# A minibinder against a TlpA family disulfide reductase

The surface this binder covers is made mostly of loops, with a few helical residues among them. It offers aromatic rings, prolines and stretches of exposed backbone, and it belongs to a TlpA family protein disulfide reductase from Bacteroidota. The structures here are computed rather than measured, so every effect on binding is a prediction.

Target sequence: MRKGIWAGVVGLVWAQPLPSRSWAQIAAHLRAHPDTLYVLNFWSTWCRPCIAELPHLQAAWRQVRDSLPLQVWLISLDFPPDGAKKAAALLRQKGITLPAFWLEEQDPNTWMPQVNPDWQGTIPYTQAGLQGPIHPEAFPSPEAVRAFLLKAWRERSP

Starting binder, 90 residues: MEKELKLGPKFSKEEVKEFIERKKRIAKKVLGKEPKLLYPFFVKDSIYIAIYFDGEYYEFSAEPKTEEELDREFEEYLRKIKRKLRRRRR

The binder meets the target mainly through its first three strands. Strand 1 runs alongside the target's Gly121 and Ile123, while strands 2 and 3 face the target's Trp46, Phe79 and Pro80. Each mutant is made from the working design, meaning the best one so far, and is compared with it.

## F41L

Is the F41L mutant predicted to be worse at binding the target than the working design?

Prediction: Yes, far worse.

The binder's Phe41, on strand 1, nestles among the target's Trp46, Leu77, Pro108 and Met112. With leucine there, the binder cannot be placed reliably on the target. Leucine is still hydrophobic, so this pocket probably needs the size or flat face of a ring. We keep Phe41.

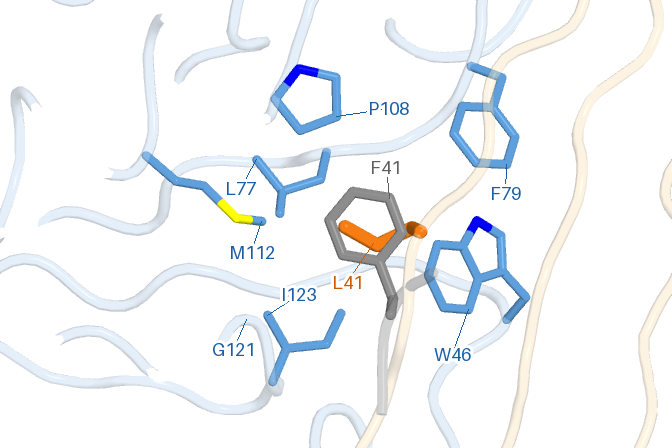
F41L among target residues including Trp46, Leu77, Pro108 and Met112, with the old side chain gray, the new one orange and the target's residues blue. Throughout, dashed lines are the polar contacts of just the one model drawn; the text follows the consensus of the predictions, so the two can differ.

## Y57E

Can you tell me what Y57E does to modelled affinity for the target?

Prediction: It lowers it sharply.

On strand 3, the binder's Tyr57 rests against the target's Pro80. Aromatic rings stack well on proline, whereas glutamate offers a charge and little flat surface. That may be why the mutant has no dependable docking position. Tyr57 stays.

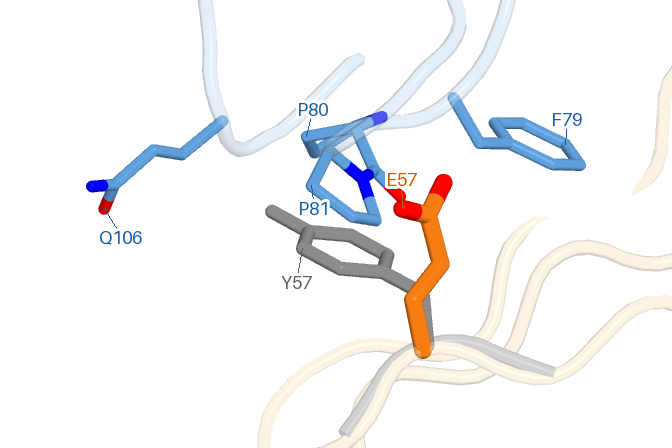
Y57E, with the two designs superposed, near the target's Phe79, Pro80, Pro81 and Gln106.

## F41K

True or false: the F41K mutant is expected to bind less tightly than the working design?

Prediction: True, much less tightly.

Lysine removes the binder's ring from the pocket lined by the target's Trp46 and Leu77, and the modelled complex becomes uncertain. As with leucine, the lost ring is a likely cause, and burying a charge would add a further cost. The substitution is dropped.

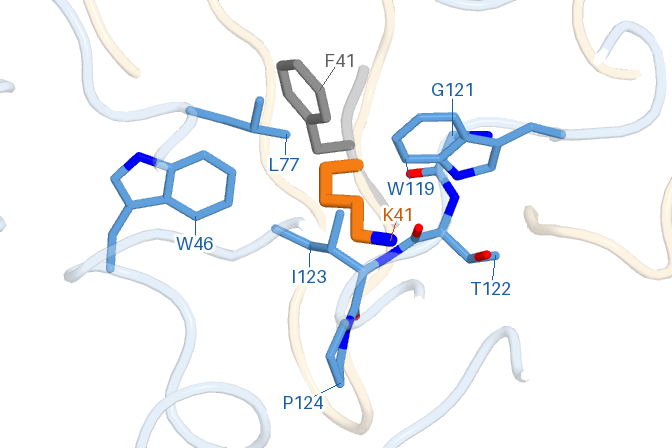
F41K, with the two designs superposed, near target residues including Trp46, Leu77 and Ile123.

## F42Y

If F42Y were made, would you expect a stronger or a weaker binder?

Prediction: Weaker.

The binder's Phe42, on strand 1, forms backbone-to-backbone hydrogen bonds with the target's Gly121 and Ile123. Tyrosine has the same backbone and adds only a hydroxyl to the ring, yet the mutant's placement is doubtful. The contacts do not explain this, and we keep Phe42.

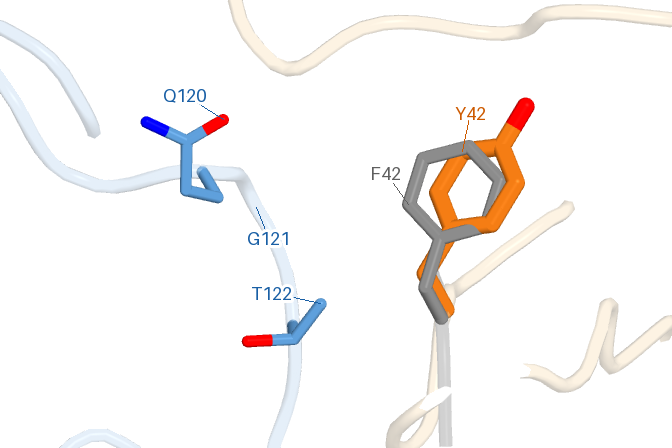
F42Y beside the target's Gln120, Gly121 and Thr122.

## Y57D

What would you expect Y57D to do to the strength of binding, if anything?

Prediction: Probably weaken it a great deal.

Aspartate is shorter than glutamate and even less able to cover the target's Pro80 as the binder's Tyr57 does. Again no reliable complex emerges. Both replacements are acidic, so we cannot separate losing the ring from gaining a charge. Tyr57 remains.

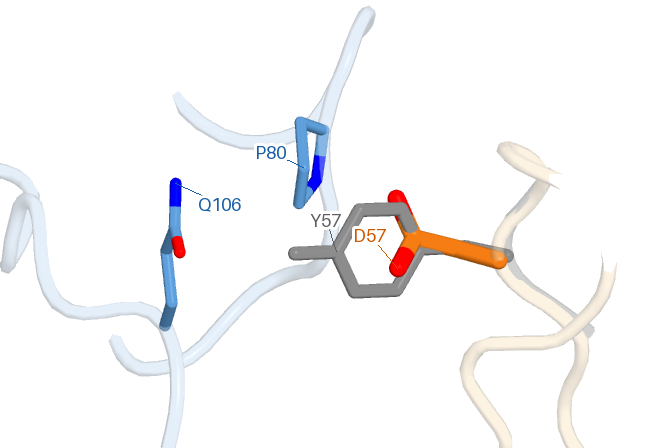
Y57D, with the two designs superposed, near the target's Pro80 and Gln106.

## L37I

Where does the L37I mutant stand relative to the working design in predicted binding?

Prediction: Far ahead.

The binder's Leu37, on strand 1, lies against the target's Asp107 and Pro108, while isoleucine lies against Gln106 and Asp107. Farther along, the binder's Tyr39 and Phe42 both gain packing against the target's Gly121. Isoleucine branches close to the backbone and favors an extended strand, so it may help seat the whole segment. L37I enters the working design.

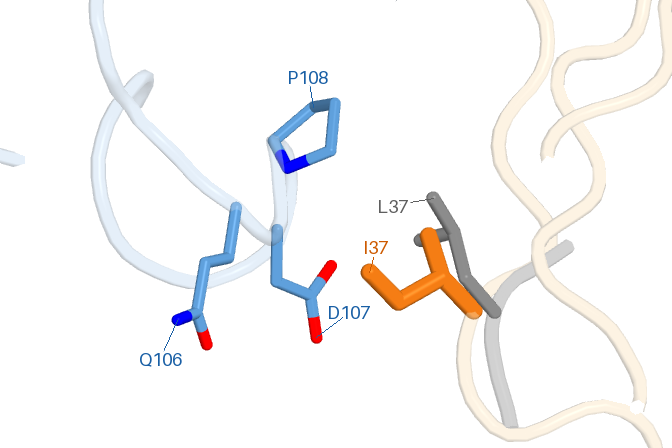
L37I beside the target's Gln106, Asp107 and Pro108.

## P40E

Is the P40E mutant predicted to bind worse than this working design?

Prediction: Yes, by a wide margin.

The binder's Pro40 only grazes the target's Gly121, yet with glutamate the binder finds no convincing position. So light a contact hardly explains the result. Proline restricts the backbone, and here it may shape strand 1 so that its neighbors Tyr39 and Phe41 face the target. We keep Pro40.

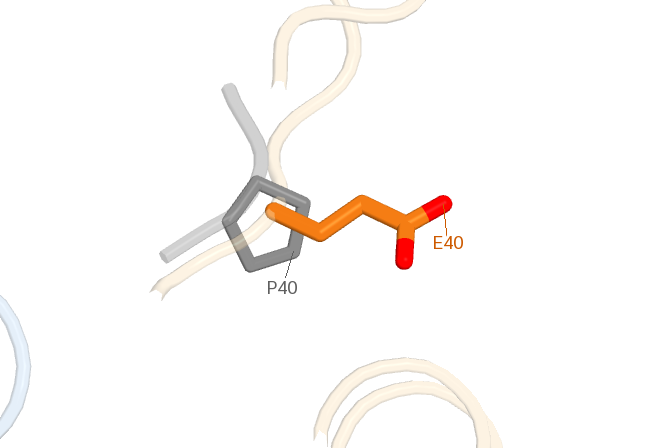
P40E, with the two designs superposed and no target residue close enough to be drawn.

## F41R and Y48H

What do F41R and Y48H together do to modelled affinity?

Prediction: They lower it greatly.

In the working design, the binder's Phe41 now reaches the target's Ile123 as well. The binder's Tyr48, on strand 2, leans on the target's Trp46 and hydrogen bonds to its backbone. Arginine brings charge to a hydrophobic pocket, and the shorter histidine may miss that bond. The mutant's placement is uncertain, and we cannot divide the blame, though the earlier changes at 41 make arginine a suspect. Neither is kept.

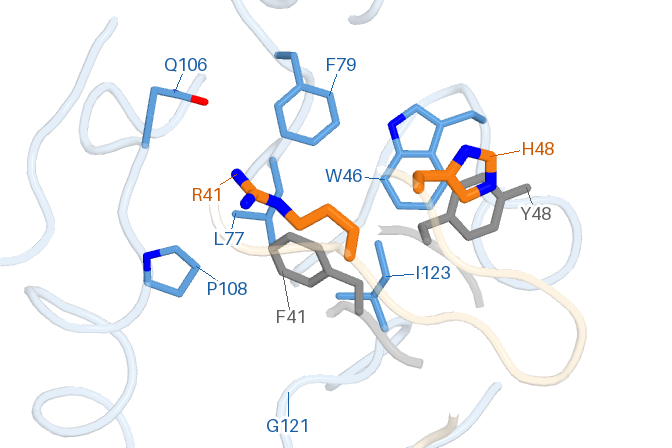
F41R and Y48H among target residues including Trp46, Leu77, Phe79, Pro108 and Ile123.

## S12K and V16I

True or false: the mutant with S12K and V16I is expected to bind less tightly than the working design?

Prediction: True, it binds less tightly.

The binder's Ser12, in a loop, and Val16, on helix 2, both brush the target's Gln120. Lysine remains just as peripheral, while the larger isoleucine presses against Gln120. Meanwhile the binder's Tyr39 loses its contact with the target's Gly121. Added bulk at the edge may nudge strand 1, but either substitution could be responsible, and both are dropped.

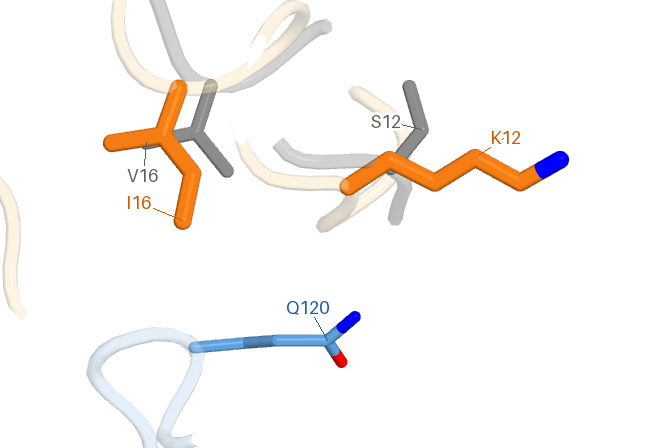
S12K and V16I near the target's Gln120.

## P9L

If P9L were made, would you expect a stronger or a weaker binder?

Prediction: Much weaker.

The binder's Pro9 sits in the loop before helix 2, against the target's Thr122. With leucine, the complex cannot be modelled with confidence. Proline supplies both a contact and a backbone restraint, and this loop may suffer when nothing else stiffens it. This mutant is set aside.

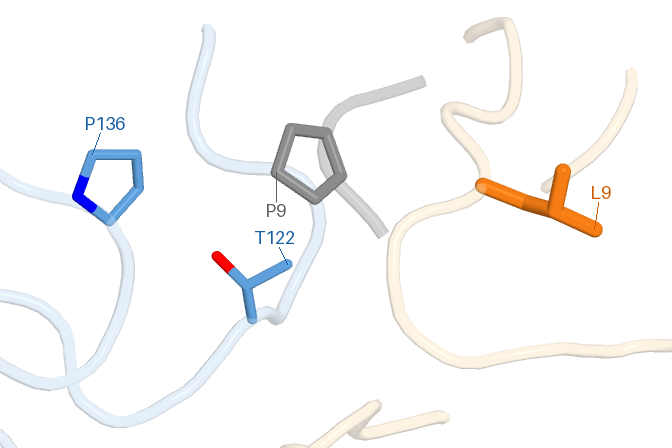
P9L, with the two designs superposed, near the target's Thr122 and Pro136.

## P9L and F11P

What would you expect P9L and F11P together to do to the strength of binding, if anything?

Prediction: Probably strengthen it.

The binder's Leu9 makes no lasting contact with the target, so the packing of Pro9 on the target's Thr122 is gone. The binder's Phe11 only skims the target's Gln120, and Pro11 skims Gln120 and Thr122. Because P9L alone fares so poorly, F11P evidently makes the difference, perhaps by restoring stiffness to the loop. F11P is not tested alone, so we cannot say whether Leu9 helps. Both enter the working design.

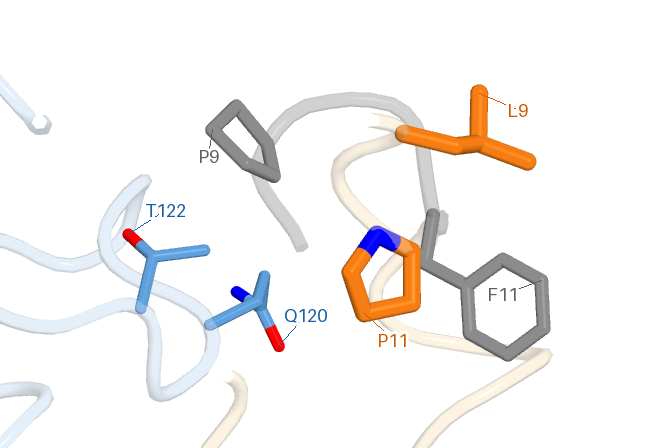
P9L and F11P, with the two designs superposed, near the target's Gln120 and Thr122.

## L38N and A50T

Where does the mutant with L38N and A50T stand against the working design in predicted binding?

Prediction: Far behind.

The binder's Leu38, on strand 1, is in light contact with the target's Asn109, and its Ala50, on strand 2, fits against the target's Phe79. The mutant has no trustworthy position on the target. Asparagine is less suited to a strand than leucine, and threonine may crowd Phe79, but neither is tested separately. Both are dropped.

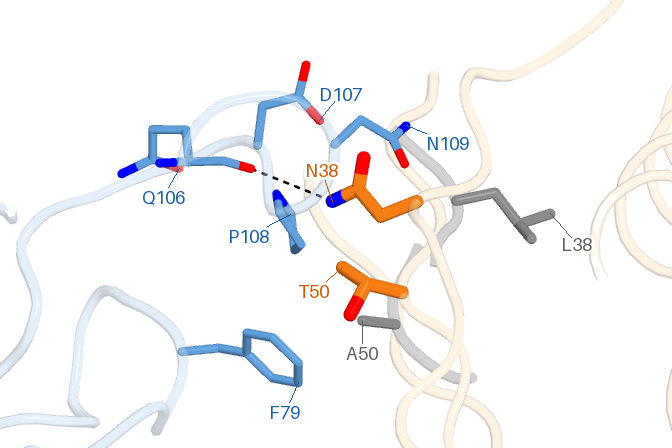
L38N and A50T near target residues including Phe79, Pro108 and Asn109.

## K10L

Is the K10L mutant predicted to be worse at binding than the working design?

Prediction: Yes, much worse.

From its loop, the binder's Lys10 makes glancing contact with the target's Thr122, Pro136 and Glu137. Leucine leaves the binding arrangement in doubt. Lysine may offer a useful attraction to Glu137, though such faint contacts do not establish that. We keep Lys10.

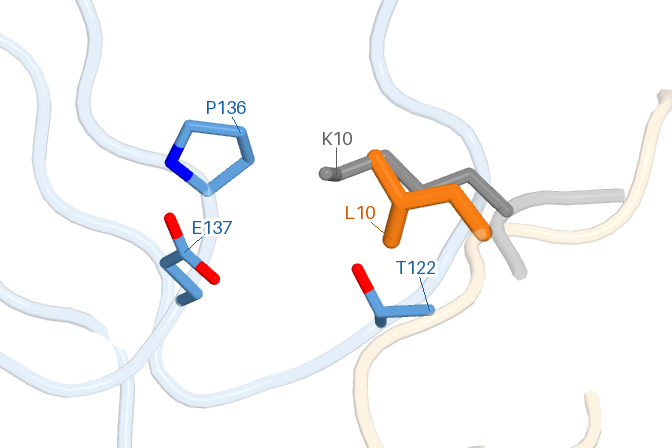
K10L near the target's Thr122, Pro136 and Glu137.

## K44I

Can you tell me what K44I does to modelled affinity?

Prediction: It lowers it substantially.

The binder's Lys44, in the loop after strand 1, just reaches the target's Pro49, and isoleucine holds no consistent contact. The binder's Val43 also loses the target's Pro49, and its Tyr39 loses the target's Gly121. A branched hydrophobic residue may distort this loop and shift the strand leading into it. Lys44 stays.

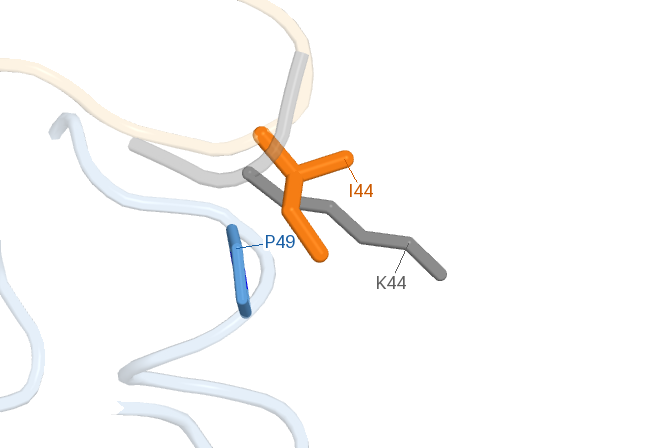
K44I near the target's Pro49.

## Y39S

True or false: the Y39S mutant is expected to bind less tightly than the working design?

Prediction: True, far less tightly.

The binder's Tyr39, on strand 1, spans the target's Pro108, Asn109, Met112 and Gly121. Serine retains only Pro108, and the binder's Ile37 comes away from the target's Gln106 and Asp107. New contacts, from the binder's Pro11 to the target's Gln120 and from its Leu38 to the target's Phe79, do not compensate. The large ring seems to hold this end of the strand in place, so we keep it.

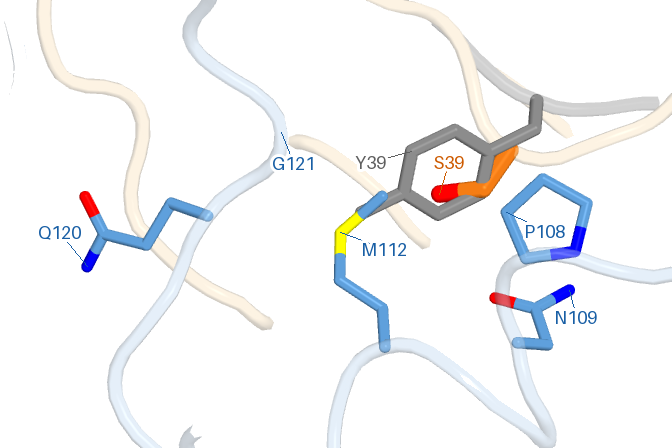
Y39S near target residues including Pro108, Asn109, Met112 and Gly121.

## E59M

If E59M were made, would you expect a stronger or a weaker binder?

Prediction: Stronger.

On strand 3, the binder's Glu59 lies against the target's Phe79. Methionine keeps that contact and also reaches the target's Trp46. Its flexible, uncharged side chain and polarizable sulfur probably suit these aromatic rings better than a carboxylate, which prefers water. E59M enters the working design.

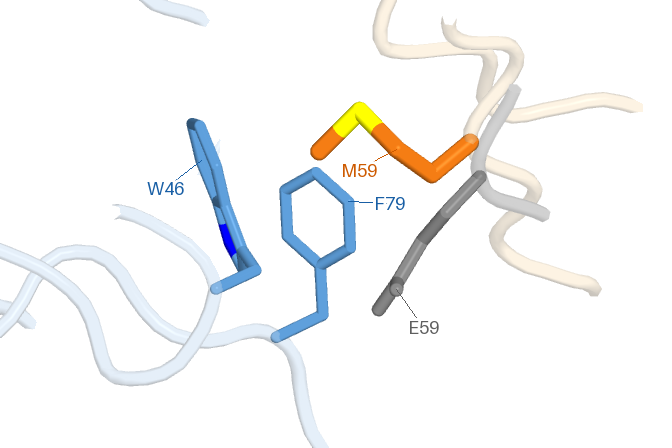
E59M beside the target's Trp46 and Phe79.

## F41A and F42A

What would you expect F41A and F42A together to do to the strength of binding, if anything?

Prediction: Probably weaken it severely.

At this stage the binder's Phe41 contacts the target's Trp46, Pro108 and Ile123. Its Phe42 hydrogen bonds through the backbone to the target's Gly121 and Ile123, and lies against Gly121 and Thr122. Alanines could still make backbone bonds, yet no reliable complex forms. This suggests that the strand also needs side-chain packing, although the two losses cannot be weighed separately. Both phenylalanines stay.

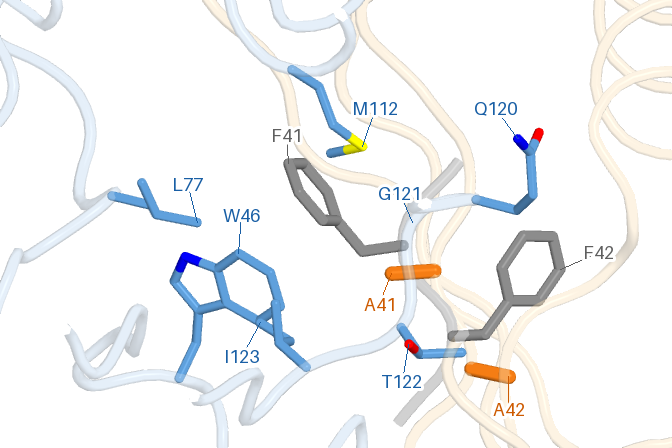
F41A and F42A, with the two designs superposed, near target residues including Trp46, Gly121, Thr122 and Ile123.

## What this target wants from a binder

The best design overall carries P9L, F11P, L37I and E59M. It is predicted to bind far better than the start, and its interface is modelled with confidence.

Final binder: MEKELKLGLKPSKEEVKEFIERKKRIAKKVLGKEPKILYPFFVKDSIYIAIYFDGEYYMFSAEPKTEEELDREFEEYLRKIKRKLRRRRR

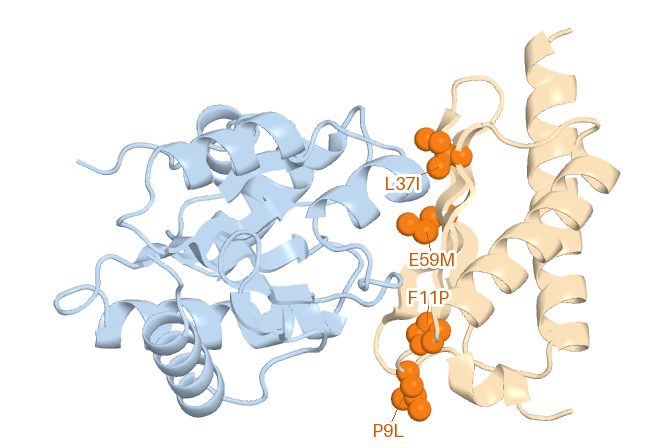
The whole final complex, with the target pale blue, the binder pale orange and the side chains that differ from the start as orange spheres.

The predictions favor a binder strand that pairs with the target's Gly121 and Ile123 through the backbone of Phe42, supported by large rings. On the binder, they favor phenylalanine at 41 against the target's Trp46, Pro108 and Ile123, and tyrosine at 39 across Pro108, Asn109, Met112 and Gly121. They prefer phenylalanine to tyrosine at 42, isoleucine to leucine at 37, and proline to glutamate at 40.

Over the target's Trp46, Phe79 and Pro80, the predictions favor aromatic or hydrophobic side chains, namely the binder's Tyr57 and Met59. The binder's Tyr48 and Ala50 also cover this patch, and its Val43 meets the target's Cys47 and Pro49, but none of these is tested alone.

The predictions argue against shrinking or charging position 41, shrinking 39, placing an acid at 57, or trading the lysines at 10 and 44 for hydrophobic residues. They also favor keeping a proline in the loop before helix 2, where giving up Pro9 is tolerated in the company of Pro11.